# Substitutions in a minibinder against a dTDP-4-dehydrorhamnose 3,5-epimerase family protein

The target is a dTDP-4-dehydrorhamnose 3,5-epimerase family protein from Reichenbachiella sp.

Target sequence: MPETFDDILLLKSKGASDERGSFRKFFDESLLESVSFEIKQINHVETKAAHTLRGLHYQTGDHAEGKIFRVLNGSIQLGFFDTTSEKSGSLILDDVDKAYYVPRGYATGYLTLSRNTTVFYMSDNSYAPSHESGLRPNDPILRIDWLNKTYHQSEKDKSWPNWK

Starting binder: SEFLKKIEERMEEAKKENLEDYKKAKKLYEKAKKLAKEAGKKPLLAFNPKTGSGYTPSRELYKALSDILEILEMDEYNELFEYVKGR

All structures and binding effects described here are computed, not measured.

Round 1. The binder carrying A36M/Y62F is predicted to underperform the starting design, our reference. Binder Tyr62, on helix 3, packs against target His51 and Leu147 and hydrogen-bonds to His51, while Ala36 makes no steady contact. Phenylalanine lacks the hydroxyl for that bond, a plausible cost, but the variant has no reliable placement to inspect.

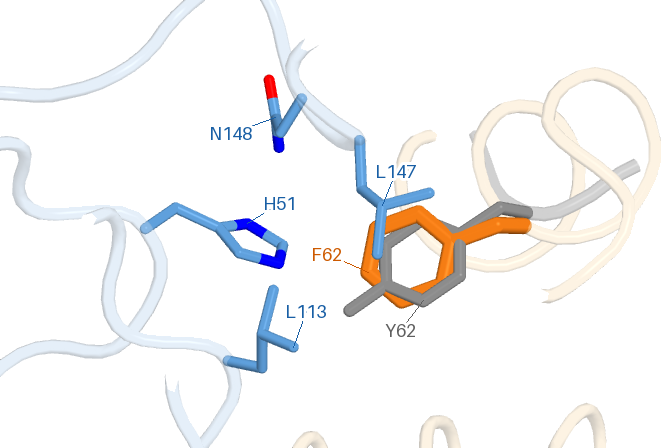
Y62F near target His51, Leu113, Leu147 and Asn148, with the old side chain gray, the new one orange and the target blue. Throughout, dashed lines are the polar contacts of just the one model drawn; a bond that most other predictions lack is treated as absent in the text.

Round 2. Modelling suggests that K50S/Y77F loosens binding. The binder's loop residue Lys50 has no steady partner, whereas its Tyr77, on helix 4, lies against target Ala50, His51 and Arg115. The pose becomes uncertain, and with no hydrogen bond assigned to the deleted hydroxyl, the contacts offer no clear explanation.

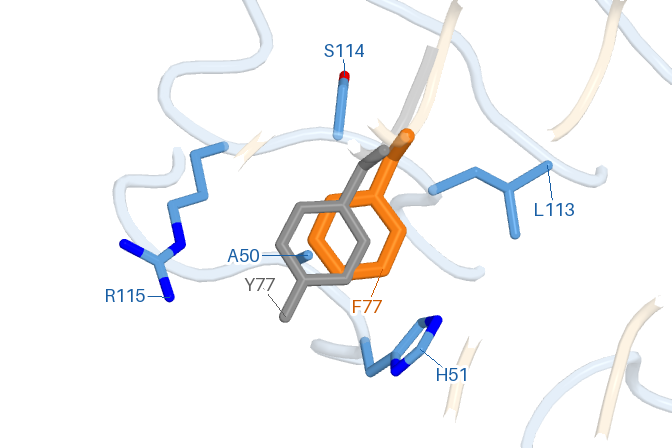
Y77F beside target Ala50, His51 and Arg115.

Round 3. Swap in F47Y/R59D and we get a weaker predicted binder, with no dependable pose. Binder Phe47, on strand 1, touches target Phe5. Binder Arg59, on helix 3, salt-bridges to target Asp145, hydrogen-bonds to the Trp146 backbone and rests on Leu147. Aspartate would set like charges together, though the added hydroxyl at 47 may also contribute.

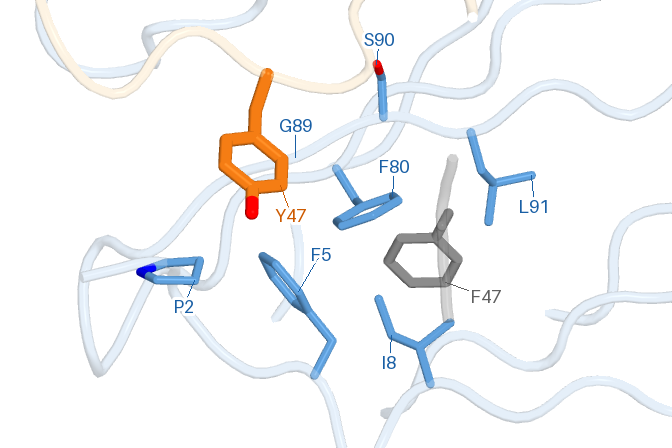
F47Y, overlaid on the earlier pose, near target Phe5, Ile8, Phe80 and Leu91.

Round 4. Predicted binding after R59Y/N78F is worse than that of the reference, and the complex is poorly defined. Tyrosine removes the binder's charge pairing with target Asp145. Phenylalanine adds bulk on helix 4, where the small, polar Asn78 meets target Ser114. Either could be responsible.

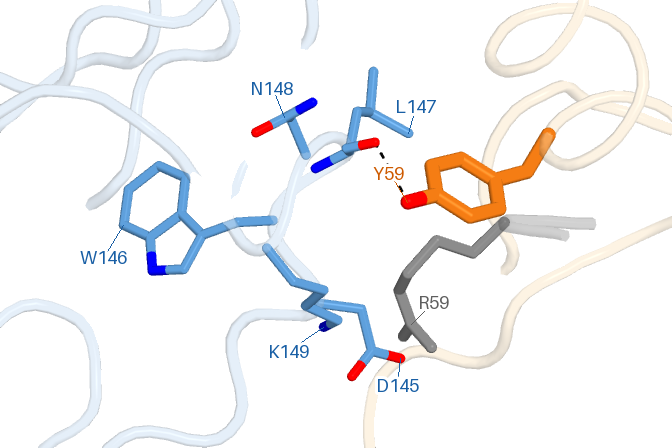
R59Y alongside the target loop from Asp145 to Lys149.

Round 5. The computed affinity with L45A/D75E trails that of the reference. Binder Leu45, on strand 1, packs against target Gln77, Leu91 and Ile92, and alanine would probably leave a gap. The binder's loop residue Asp75 pairs with target Arg115, and glutamate keeps that charge with a longer reach. Without a trustworthy pose, I cannot separate the effects.

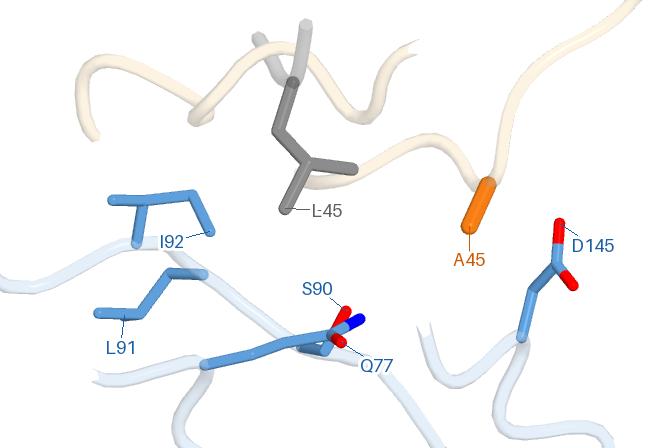
L45A, overlaid on the earlier pose, near target Gln77, Leu91 and Ile92.

Round 6. R59W/M74E is likely detrimental to binding, and the model finds no convincing arrangement. Binder Met74, in a loop, has no steady contact to lose. Tryptophan at 59 offers hydrophobic surface but cannot salt-bridge to target Asp145, so I suspect that position. The starting design remains the reference.

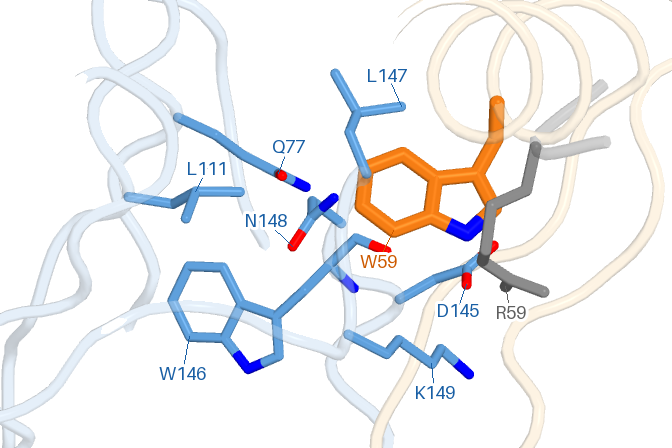
R59W, overlaid on the earlier pose, near target Asp145, Trp146 and Leu147.

Round 7. The binder carrying E70Q/F81Y is predicted to outperform the reference. On helix 4, Tyr81 retains the phenylalanine's packing against target Ile92, Asp94 and Leu113, reaches Ser75 and hydrogen-bonds to Asp94. That suits a greasy patch with a polar rim. On helix 3, Gln70 bonds to target Thr150, where glutamate had no steady partner. The pose also shifts, pairing the backbones of binder Pro49 and Gly52 with those of target Phe5 and Glu3. Credit cannot be divided, and both substitutions carry forward.

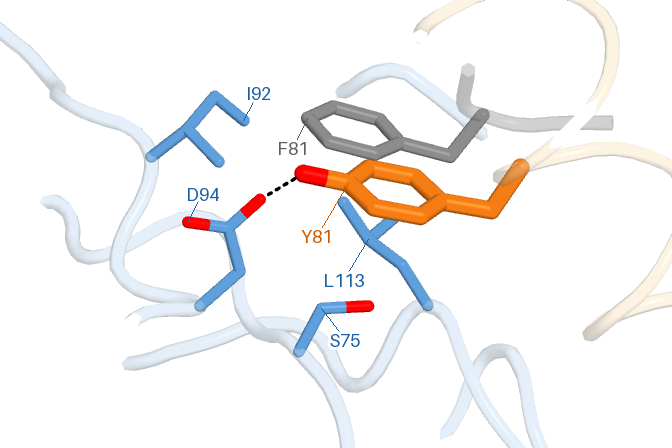
F81Y among target Ser75, Ile92, Asp94 and Leu113.

Round 8. The modelled complex suggests that S66Q/N78T tightens binding. Binder Ser66, on helix 3, only grazes the target, while glutamine reaches the backbone of target Leu147 and Lys149 and lies against Asn148. Binder Thr78 keeps the asparagine's contacts with target Ser114 and the Arg115 backbone, adding packing and another hydrogen bond to Arg115. Binder Tyr55 and Tyr62 gain bonds to target Gln77 and Asn148, apparently helping to offset the lost Gly52 pairing and reduced Arg59 contact. This becomes the reference.

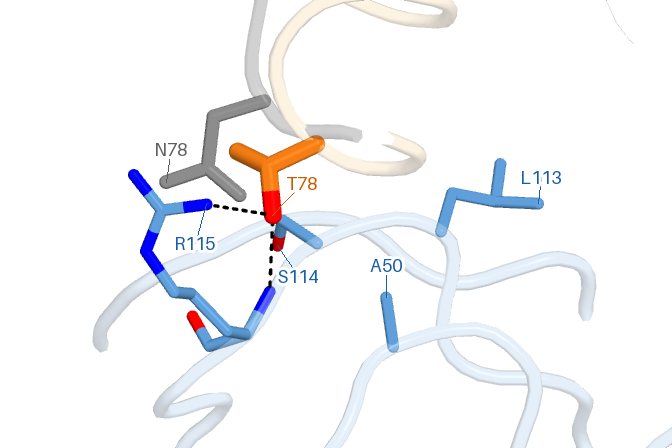
N78T beside target Ala50, Leu113, Ser114 and Arg115.

Round 9. Swap in K50Y/Y81L and predicted binding becomes much weaker, with no settled pose. Binder Lys50 only brushes target Glu3, Thr4 and Asp6, though its charge may suit that acidic stretch. Leucine at 81 stays hydrophobic but gives up both the ring and the bond to target Asp94, which seems the larger sacrifice.

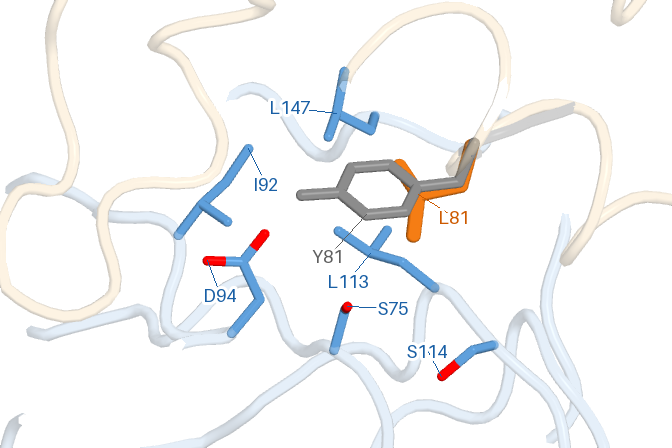
Y81L, overlaid on the earlier pose, near target Ser75, Ile92, Asp94 and Leu113.

Round 10. Computed binding after K50R/R59H is far worse than that of the reference. Binder Arg50 skims the same residues as lysine did. His59, shorter and mostly neutral, loses the salt bridge and hardly reaches target Asp145 or Leu147, while binder Thr78 stops packing against target Arg115. The missing bridge is the most evident cause.

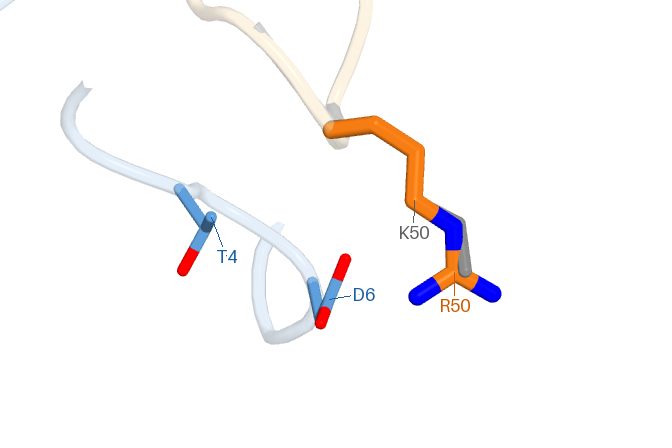
K50R near target Thr4 and Asp6.

Round 11. The predicted affinity with K50V/T78D falls far below that of the reference. Binder Asp78 trades threonine's hydrogen bonds for a salt bridge to target Arg115, and binder Lys63 gains one to target Asp145. Val50 remains marginal. However, binder Leu45 and Ser53 lose target Ser90, and Phe47 loses target Phe5. The new charge pairs apparently cannot compensate for these losses.

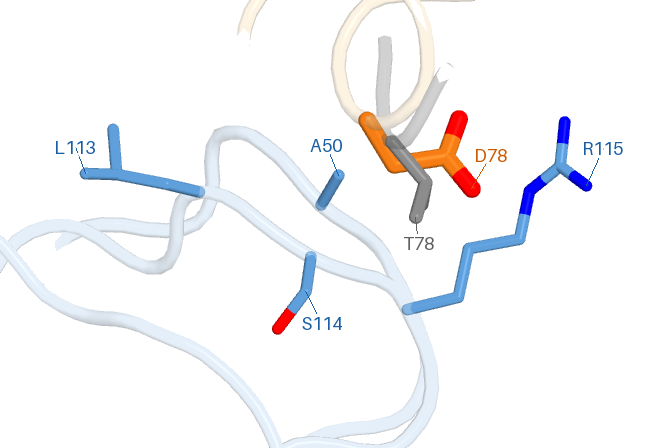
T78D beside target Ser114 and Arg115.

Round 12. Y55S/Y62M is likely very detrimental to binding, and leaves the placement unresolved. Binder Tyr55, on strand 2, hydrogen-bonds to target Gln77 and the Asp145 backbone, and Tyr62 bonds to target Asn148. Both rings pack against target Leu147. Serine is probably too short to stand in, and methionine has neither ring nor hydroxyl.

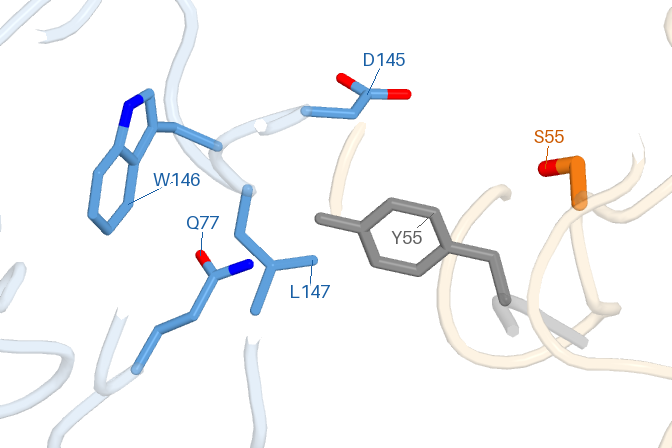
Y55S, overlaid on the earlier pose, near target Gln77, Asp145, Trp146 and Leu147.

Round 13. The binder carrying F47K/Y81F is predicted to underperform the reference badly, with no credible pose. Binder Phe47 by now sits against target Phe5, Phe80 and Leu91, a hydrophobic cluster ill suited to lysine. Reverting position 81 forfeits the bond to target Asp94, but the starting design docked with phenylalanine there, so I lean toward Lys47 as the greater problem.

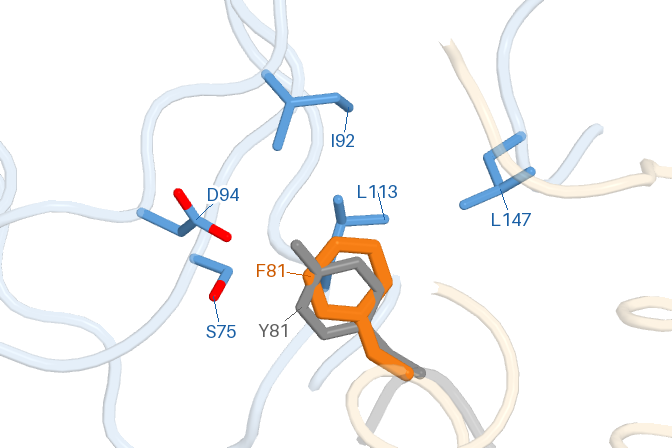
Y81F among target Ser75, Ile92, Asp94 and Leu113.

Round 14. Modelling suggests that L44I/Y81D greatly loosens binding, and no firm pose emerges. The binder's loop residue Leu44 touches target Ile92 and Leu147, where isoleucine would change shape but not character. Aspartate at 81 is more drastic, replacing the ring with a negative charge beside target Asp94 and the hydrophobic Ile92 and Leu113.

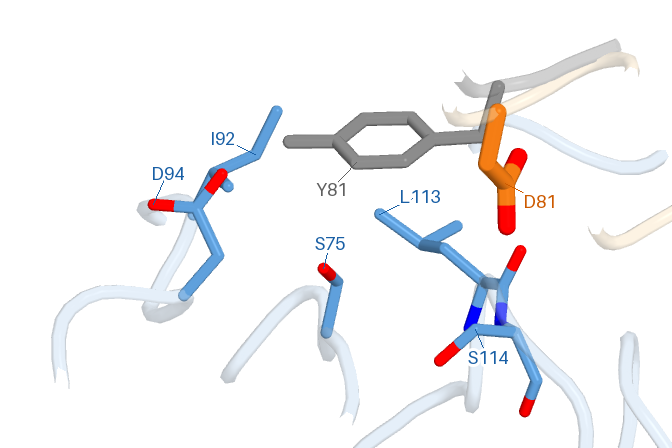
Y81D, overlaid on the earlier pose, near target Ile92, Asp94 and Leu113.

Round 15. Swap in R59K/Y77H and the predicted binder is much weaker, its position uncertain. Lysine keeps the charge facing target Asp145 but lacks arginine's reach and branched hydrogen-bonding group. Histidine offers a smaller ring where binder Tyr77 packs against target His51. Charge alone may not suffice at 59, though this pair cannot establish that.

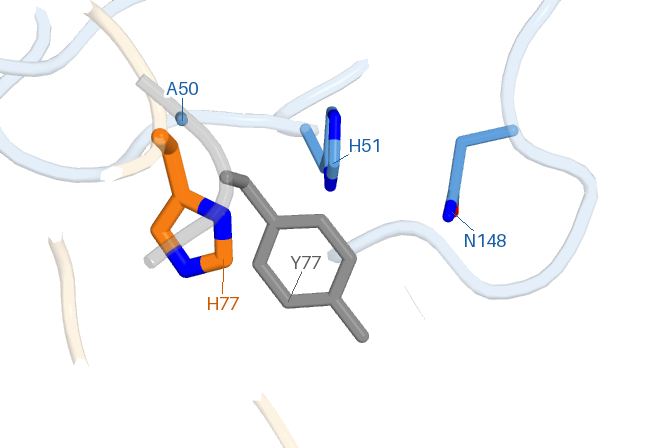
Y77H near target Ala50, His51 and Asn148.

Round 16. Predicted binding after I7L/Q66N is better than that of the reference. Binder position 7, on helix 1, has no steady target contact before or after. Asn66 exchanges glutamine's backbone bonds for a hydrogen bond to target Asn148, while binder Tyr62 loses its own bond to that residue. Binder Lys50 now packs against target Asp6, and Tyr77 against target Ala50. The shorter amide may allow better seating, but the contacts do not clearly explain the gain. Both substitutions are kept.

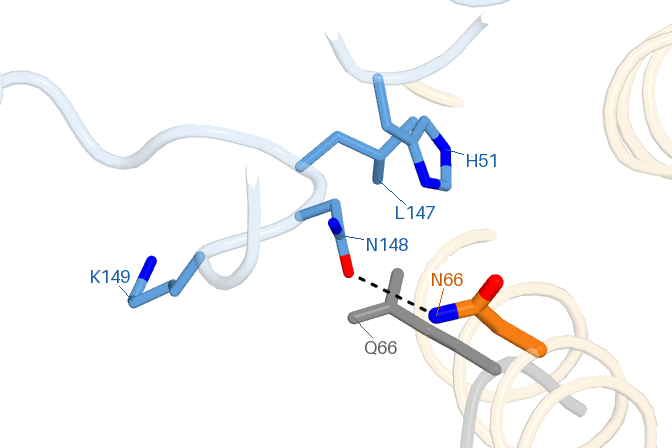
Q66N near target His51, Leu147, Asn148 and Lys149.

The round 16 design is the best overall. It carries I7L/S66N/E70Q/N78T/F81Y, has a confidently modelled interface and is predicted to bind far better than the start.

Final binder: SEFLKKLEERMEEAKKENLEDYKKAKKLYEKAKKLAKEAGKKPLLAFNPKTGSGYTPSRELYKALNDILQILEMDEYTELYEYVKGR

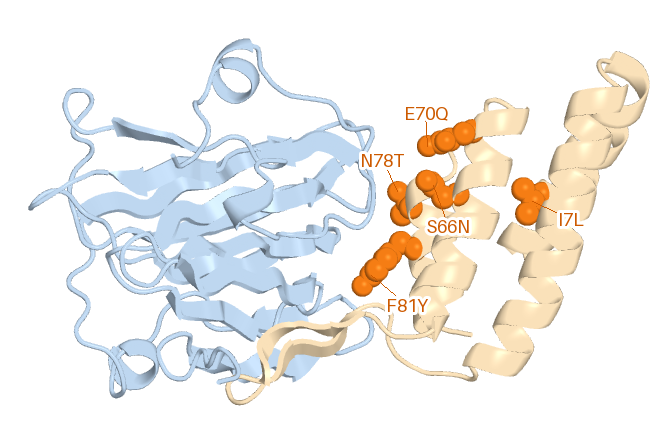
The final complex, with the target pale blue, the binder pale orange and side chains that differ from the start as orange spheres.

Since every round changes two residues, individual preferences remain inferences. The predictions favor a hydrophobic binder strand, with Leu45 against target Leu91 and Ile92, and Phe47 against target Phe5, Ile8, Phe80 and Leu91. Binder Leu44, Tyr55 and Tyr62 cover target Leu147, and binder Tyr77 covers target Ala50 and His51. Tyrosine suits places where packing and hydrogen bonding meet, with binder positions 55, 62 and 81 bonding to target Gln77, His51 and Asp94 respectively.

Around these, the models favor compact polar side chains, binder Asn66 for target Asn148 and Thr78 for target Ser114 and Arg115. They also favor complementary charges: binder Arg59, Lys50 and Lys85 pair with target Asp145, Asp6 and Asp94, and binder Glu79 with target Arg115. They argue against replacing Arg59, shrinking the interface rings or Leu45, putting charge on the hydrophobic patches, and gaining salt bridges at the expense of strand contacts.